Mutating a nanobody against the exodeoxyribonuclease VII small subunit

A phenylalanine on a helix, with methionine and isoleucine nearby and a glutamate next door, was the only aromatic residue in the site discussed here. The target was the small subunit of exodeoxyribonuclease VII from Mollicutes, and the binder was a 123-residue nanobody. Every structure and outcome below was computed, and none was measured at the bench.

Target sequence: MNNEQKSYDELMQEIQEDTKKISSNDVSLEEAMKIFEESIQKIKVAKEKLTEYKGKITKVLNDGELEEFNK

Starting nanobody: QVQLQESGGGLVQAGGSLRLSCAASGRTFSAYFMGWFRQAPGKEREFVTAILTIINLANYADSVKGRFTISRDNAKNTAYLQMNSLKPEDTAVYYCAGLADDPSDPGTFKFYWGQGTQVTVSS

Here is the predicted structure of the unmutated complex.
Amino acid sequence: MNNEQKSYDELMQEIQEDTKKISSNDVSLEEAMKIFEESIQKIKVAKEKLTEYKGKITKVLNDGELEEFNK
Amino acid sequence: QVQLQESGGGLVQAGGSLRLSCAASGRTFSAYFMGWFRQAPGKEREFVTAILTIINLANYADSVKGRFTISRDNAKNTAYLQMNSLKPEDTAVYYCAGLADDPSDPGTFKFYWGQGTQVTVSS
């Protein structure tokens, strides 16, 4: 599954699950570095989704001082 | 060129505390991950903790959970490691690490390492 097709919540859950593997004391340096590199791909997509939400929220707050109360 | 510099290491009695700092210098450094690895004599470098900065998610090795806390000062681009209830087995060289975009090769990532700071916990 492509990370861009996943929701923010799905990406967050996967990042948490993947990075929990690093908590084991048996994880080698190389495996830890690989897990973090793979997590960055998901984090970048999650950041893009969060930035989109912030943009929408900022527009609502900038416009929505006038529109927020019409709901 | 980015440089990571650790500080705060030293000698401490078991049960004591230390606070390590990792400051990034050089050009603007915006890491996806900042964290700490450690290497005891005769052992391989092992993961201690990291914070995934954008989502503020911290992970800890099982051996340090409940005793160590990672935090970040956004204004100073600095990571901190508060080490409490220290044990002799925590004795190691502690290395700061960061994972960020490689400015010399756009679209790629690069691990950045500090030079290490010695932590010695006496019984």
């Amino acid at each position: 599954m492509n990370n861009e097709q996943k929701s923010y919540d799905e990406l967050m859950q996967e990042i948490q699950e993947d990075t929990k593997k690093i908590s084991s004391n048996d994880v080698s340096l190389e495996e830890a570095m690989k897990i973090f590199e793979e997590s960055i791909q998901k984090i970048k997509v999650a950041k893009e989704k969060l930035t989109e939400y912030k943009g929408k929220i900022t527009k609502v707050l900038n416009d929505g001082e006038l529109e927020e109360f019409n709901k | 060129q980015v440089q990571l510099q650790e500080s705060g290491g030293g000698l401490v009695q078991a049960g004591g505390s230390l606070r390590l700092s990792c400051a990034a210098s050089g050009r603007t450094f915006s890491a996806y991950f900042m964290g700490w690895f450690r290497q005891a004599p005769g052992k391989e470098r092992e993961f201690v903790t990291a914070i995934l900065t954008i989502i503020n998610l911290a992970n800890y090795a099982d051996s340090v959970k409940g005793r160590f806390t990672i935090s970040r000062d956004n204004a100073k681009n600095t990571a901190y490691l508060q080490m409490n209830s220290l044990k002799p087995e925590d004795t190691a060289v502690y290395y700061c690490a960061g994972l960020a975009d490689d400015p010399s090769d756009p679209g790629t990532f690069k691990f950045y390492w500090g030079q290490g700071t010695q932590v010695t916990v006496s019984s």

Numbering runs sequentially along each chain and follows no antibody scheme. Each variant was compared with its parent, the best design up to that point.

The first variant had lysine in place of Leu99 in the nanobody's CDR3, and was predicted to bind less avidly than the starting design. Neither molecule could be placed reliably on the target, so there were no contacts to explain the drop. Leu99 stayed.

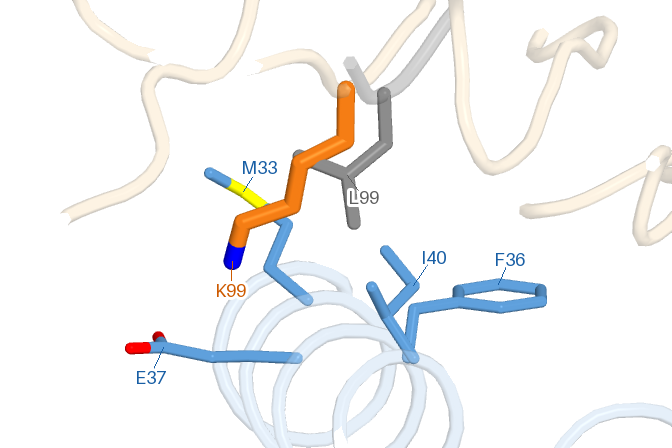
Lysine in place of Leu99, with the old side chain gray, the new one orange, and target residues Met33, Phe36, Glu37 and Ile40 blue. Here and below, any dashes link polar atoms that lie close in one sampled model; the text goes by what most predictions agree on, which may be fewer bonds.

With alanine in place of Tyr32 in CDR1 and leucine in place of Phe111 in CDR3, the computed strength of binding shrank. Both mutations traded an aromatic ring for something smaller, but the binding geometry remained uncertain and neither could be blamed alone.

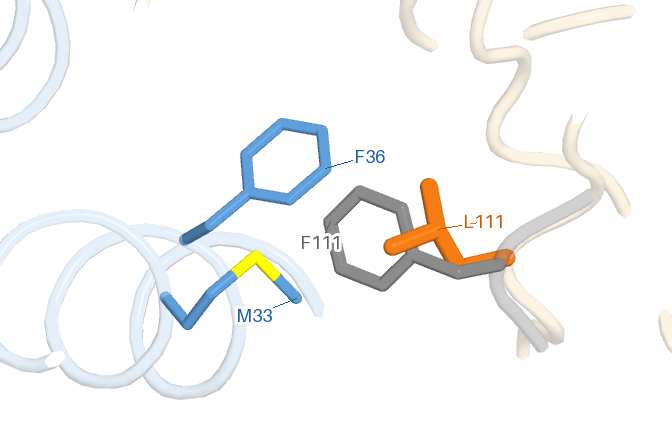
Leucine in place of Phe111 near target Met33 and Phe36, with the old binder laid onto the new pose.

Alanine in place of Leu52 and phenylalanine in place of Leu57, both in CDR2, left predicted binding about where it was. Removing bulk at one position and adding it at another still gave no trustworthy complex, and the starting design remained the parent.

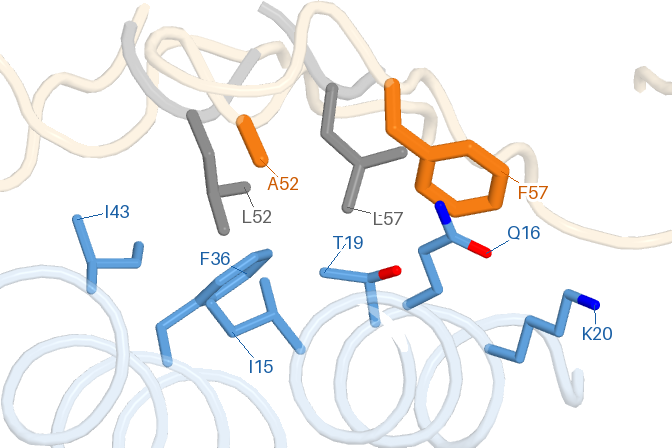
Alanine in place of Leu52 and phenylalanine in place of Leu57, with target Ile15, Thr19, Phe36 and Ile43.

Phenylalanine in place of Ile55, in CDR2, seemed inconsequential for modelled binding. A flat ring replaced a branched hydrophobic side chain, but the nanobody's position was unresolved with either, and the mutation was not kept.

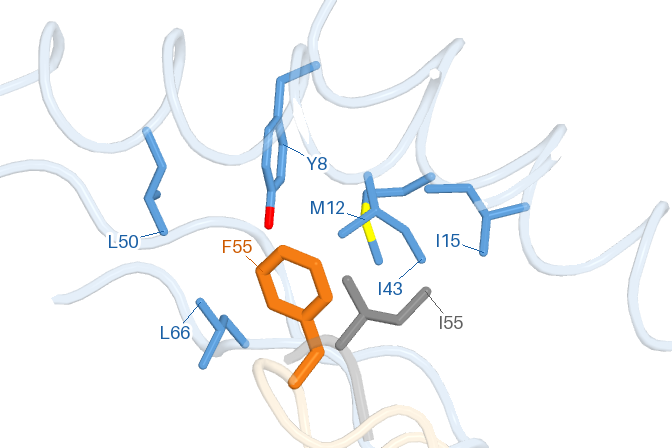
Phenylalanine in place of Ile55, with target Tyr8, Met12, Ile15 and Ile43.

Putting proline in place of Ala31 in CDR1 and tryptophan in place of Phe111 in CDR3 was expected to make binding much tighter. A well-defined complex now appeared, in which Trp111 lay against target Met33 and Phe36 and hydrogen-bonded to target Glu37. An indole suits such a spot because it offers both a broad hydrophobic face and an NH donor, which phenylalanine lacks. Pro31 made no consistent contact, though it might have shaped its loop, and this variant did not separate the two effects. Both mutations went into the new parent.

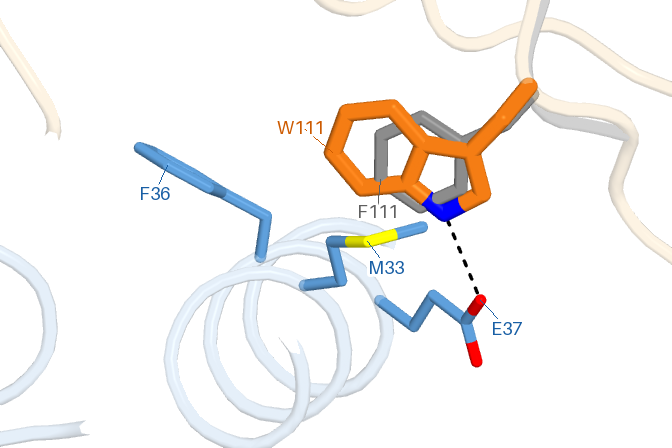
Tryptophan in place of Phe111, with target Met33, Phe36 and Glu37.

The mutant with valine in place of Trp111 was predicted to bind far less avidly than this parent, and the complex became uncertain again. Valine is probably too short to span target Met33 and Phe36, and its side chain cannot hydrogen-bond to target Glu37. Pro31 was still present, so it was evidently not enough to hold the arrangement.

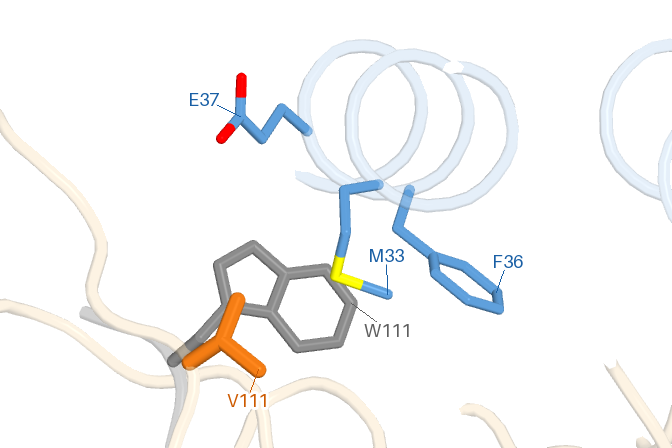
Valine in place of Trp111, with target Met33, Phe36 and Glu37.

For the variant with alanine in place of Ile54, in CDR2, the computed strength of binding held about steady. Isoleucine had touched target Ile43 and Lys47, whereas alanine reached only Lys47. That suggested hydrophobic bulk here was contributing little. The parent kept Ile54.

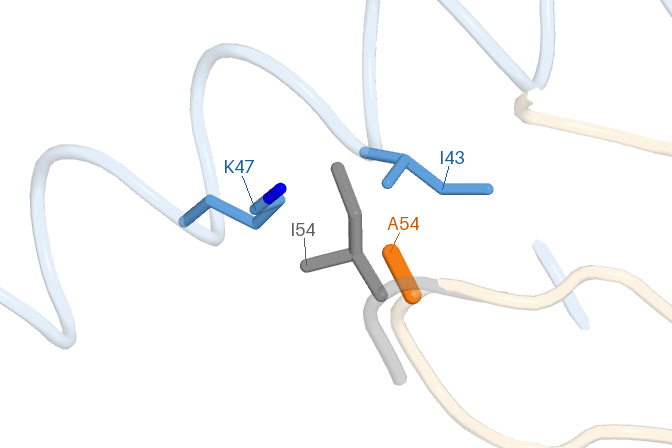
Alanine in place of Ile54, with target Ile43 and Lys47.

Glutamate in place of Ile54, together with leucine in place of Phe109 in CDR3, shifted predicted binding favorably. Glu54 kept the contacts with target Ile43 and Lys47 and added a salt bridge to that lysine. Glutamate can do both, since its methylenes pack while its carboxylate pairs with the amine. Leu109 still met target Glu37 and Ile40 but gave up the phenylalanine's contacts with Gln41 and Lys44. The salt bridge was a plausible source of the gain, although neither mutation was tested alone. Both were carried forward.

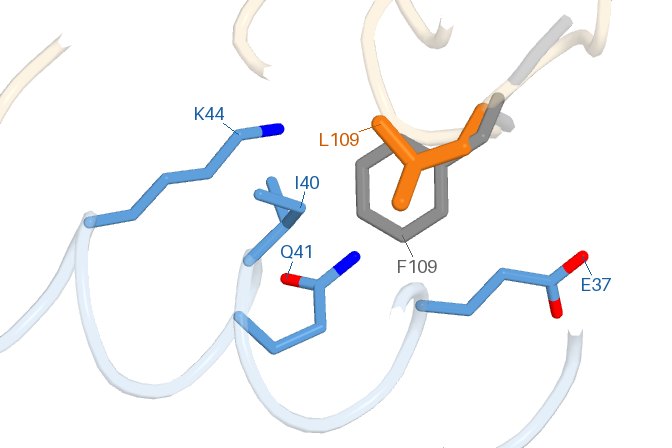
Leucine in place of Phe109, with target Glu37, Ile40, Gln41 and Lys44.

In that new parent, leucine in place of Trp111 appeared strongly unfavorable to modelled binding. The tryptophan had rested on target Met33, Phe36 and Glu37 and hydrogen-bonded to the glutamate, while the leucine variant had no dependable placement. Being hydrophobic and larger than valine was apparently not sufficient.

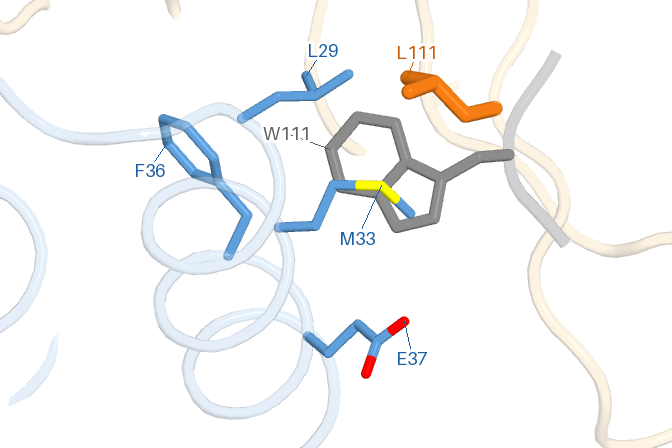
Leucine in place of Trp111, with target Leu29, Met33, Phe36 and Glu37.

Introducing glutamine in place of Asp101 and valine in place of Trp111, both in CDR3, was expected to make binding much weaker. Asp101 had formed a salt bridge with target Lys44, which a neutral amide cannot reproduce, and the indole was gone too. No reliable complex remained. Since valine at 111 had already been very costly by itself, this said little about Asp101.

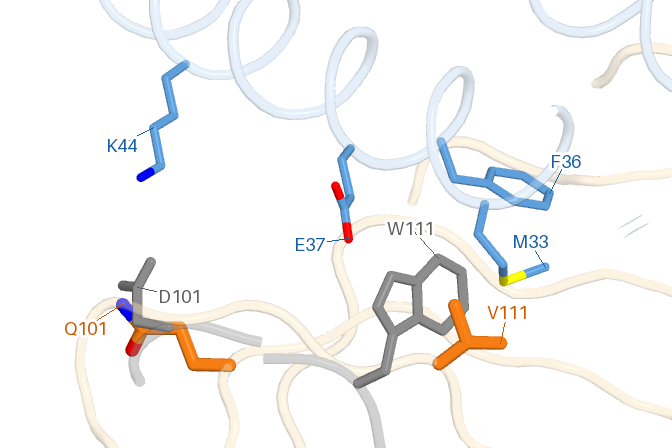
Glutamine in place of Asp101 and valine in place of Trp111, with target Met33, Phe36, Glu37 and Lys44.

The mutant with alanine in place of Asn59 in CDR2 and histidine in place of Leu109 was predicted to bind less avidly than the parent. Ala59 still touched target Thr19 but lost the hydrogen bond to it, and His109 kept target Ile40 while losing Glu37. The nanobody's Leu99 picked up a contact with target Ile40. The missing bond, a polar ring beside that isoleucine, or both could have caused the decline.

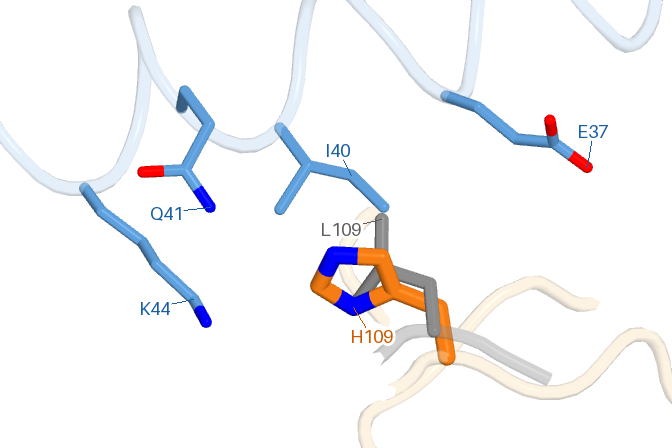
Histidine in place of Leu109, with target Glu37, Ile40, Gln41 and Lys44.

With tryptophan in place of Ile55 and tyrosine in place of Leu99, the computed strength of binding fell sharply. Trp55 kept the isoleucine's contacts with target Met12 and Ile43, reached Ala46 and Lys47, and hydrogen-bonded to target Tyr8. Tyr99 touched target Ile40 as well as Glu37, while the nanobody's Leu109 lost its contact with that glutamate. These mostly added contacts did not explain the result. The large rings may have crowded the interface, but that was only a guess.

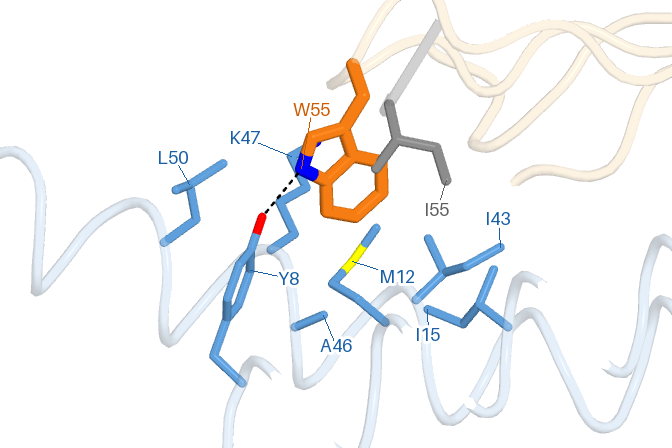
Tryptophan in place of Ile55, with target Tyr8, Met12, Ile43, Ala46 and Lys47.

Phenylalanine in place of Trp111, a return to the original residue, shifted predicted binding unfavorably. The smaller ring still lay against target Met33 and Glu37, but it lost both the contact with target Phe36 and the hydrogen bond. This single mutation showed tryptophan's advantage directly, without revealing how much came from size and how much from its NH.

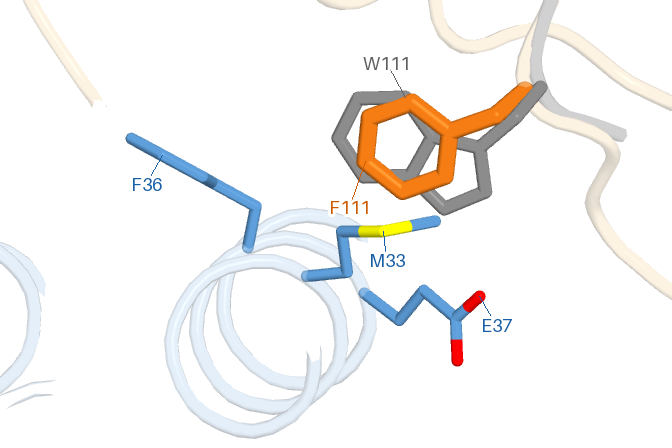
Phenylalanine in place of Trp111, with target Met33, Phe36 and Glu37.

Isoleucine in place of Ala50 in CDR2, combined with valine in place of Trp111, seemed highly unfavorable to modelled binding. Ala50 had only grazed target Phe36, and whether isoleucine would fill that space could not be judged because the variant had no settled orientation. Losing the tryptophan could have accounted for the whole effect.

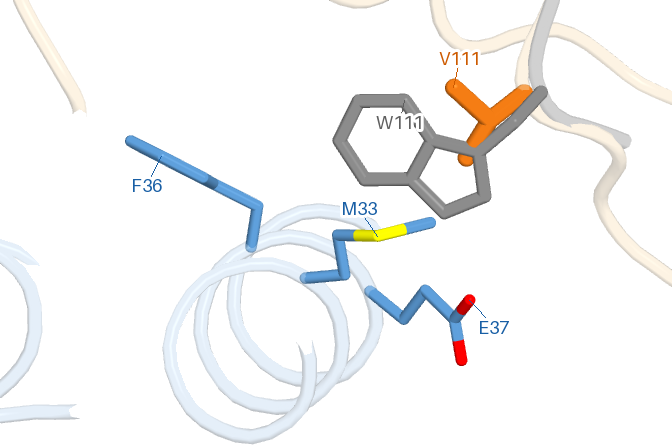
Valine in place of Trp111 near target Met33, Phe36 and Glu37, with the variant laid onto the earlier design's pose.

Adding isoleucine in place of Leu99 and phenylalanine in place of Trp111 was expected to make binding weaker. Position 99 moved from target Glu37 to Phe36 and Ile40, while Phe111 again lacked the hydrogen bond and the Phe36 contact. Elsewhere in the nanobody, Phe33 gained target Ile40 and Ile43, Trp113 exchanged target Met33 for Leu29, Ile55 lost target Ile43, and Asn59 lost its hydrogen bond to target Thr19. The rearranged packing apparently did not make up for the indole, and the parent was unchanged.

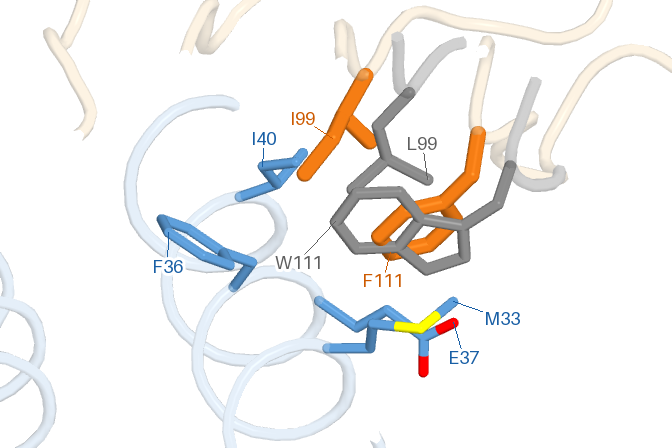
Isoleucine in place of Leu99 and phenylalanine in place of Trp111, with target Met33, Phe36, Glu37 and Ile40.

The mutant with valine in place of Phe33, in CDR1, was predicted to bind more avidly than the parent. The phenylalanine had contacted only target Phe36, whereas valine met both Phe36 and Ile40. A compact, branched side chain may have let the loop sit more snugly against these residues, which lie one helical turn apart. The nanobody's Trp111 stopped packing against target Glu37 but kept its hydrogen bond. This variant became the parent.

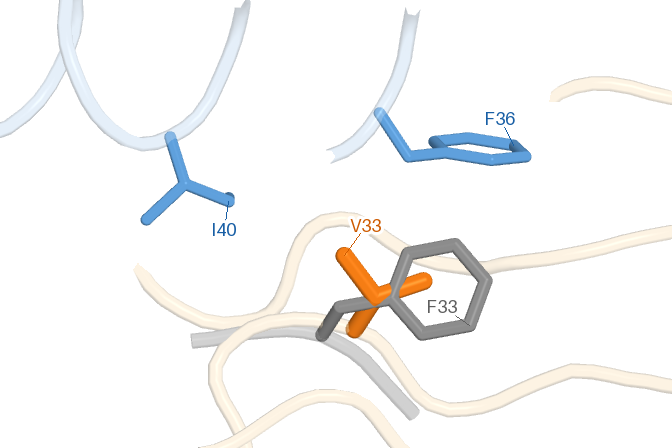
Valine in place of Phe33, with target Phe36 and Ile40.

With phenylalanine in place of Trp111 in the Val33 parent, the computed strength of binding dropped steeply. As before, Phe111 touched target Met33 and Glu37 without reaching Phe36 or making the hydrogen bond. The penalty was larger this time, perhaps because the indole mattered more once position 33 had no ring beside target Phe36.

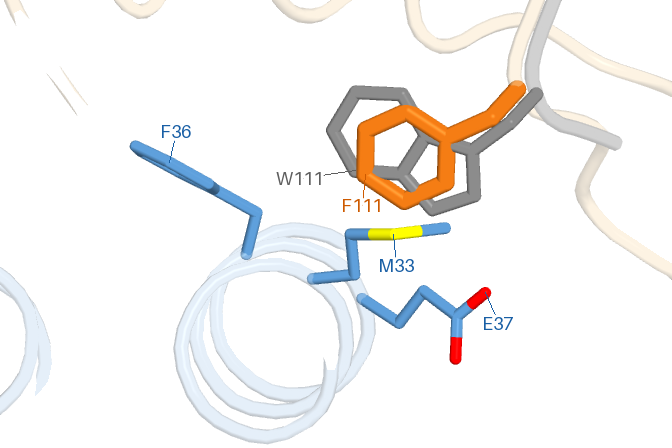
Phenylalanine in place of Trp111, beside target Met33, Phe36 and Glu37.

Arginine in place of Asn59 and threonine in place of Leu109 left predicted binding roughly where it was. Arg59 preserved the packing and hydrogen bond with target Thr19, bonded to the side chain and backbone of target Gln16, and lay against Lys20. Thr109 gave up leucine's packing against target Glu37 and Ile40, merely brushing Glu37, Gln41 and Lys44. A gain may have offset a loss, or both may have mattered little. Neither mutation was kept.

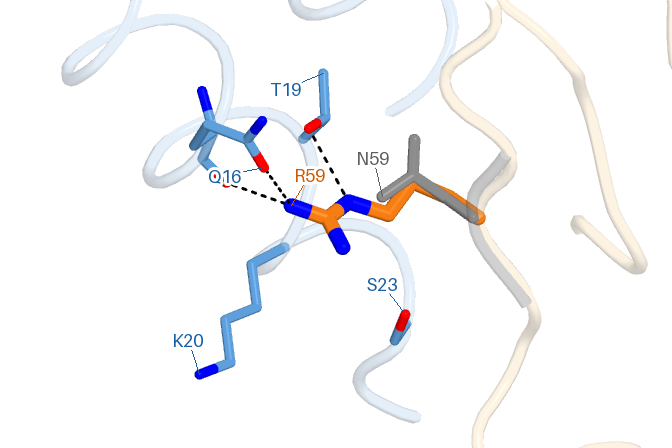
Arginine in place of Asn59, with target Gln16, Thr19, Lys20 and Ser23.

The best design overall was therefore the parent carrying Pro31, Val33, Glu54, Leu109 and Trp111. It had a confidently modelled interface and was predicted to bind far better than the starting nanobody.

Final nanobody: QVQLQESGGGLVQAGGSLRLSCAASGRTFSPYVMGWFRQAPGKEREFVTAILTEINLANYADSVKGRFTISRDNAKNTAYLQMNSLKPEDTAVYYCAGLADDPSDPGTLKWYWGQGTQVTVSS

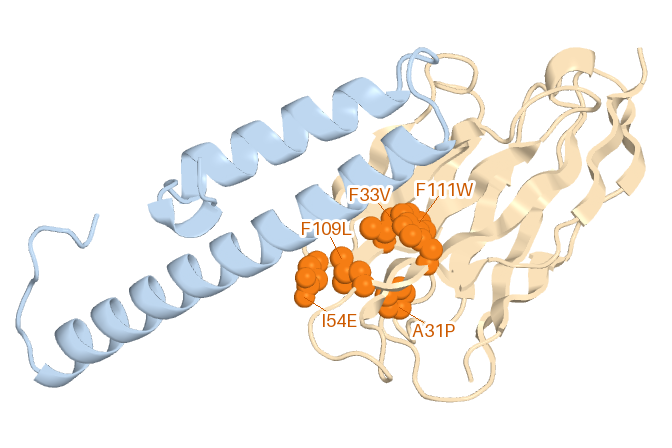
The whole final complex, with the target pale blue, the binder pale orange, and side chains that differ from the start as orange spheres.

What the predictions favored most clearly was tryptophan at binder position 111, covering target Met33 and Phe36 while hydrogen-bonding to Glu37. They also favored compact valine over phenylalanine at 33, against target Phe36 and Ile40. Glutamate at 54, facing target Lys47, and leucine at 109, against target Glu37 and Ile40, were favored as a pair. A side chain at 59 able to hydrogen-bond to target Thr19 looked useful, though it was never changed alone.

Other positions were supported mainly by their modelled contacts. The nanobody's Asp101 paired with target Lys44, Leu52 and Ile55 met target Ile43, and Leu99 met target Phe36. In its framework, Phe37, Arg45 and Trp113 gathered around target Leu29, Phe47 lay on target Ile22 and Phe36, and the backbone at 60 and 62 hydrogen-bonded to target Ser23.

The predictions disfavored every replacement tried for Trp111, with the aliphatic ones leaving no defined complex. They also went against lysine at 99 in the starting design, and against tryptophan at 55 combined with tyrosine at 99. On the whole they favored one large aromatic anchor, modest hydrophobic side chains around it, and acidic partners for target Lys44 and Lys47.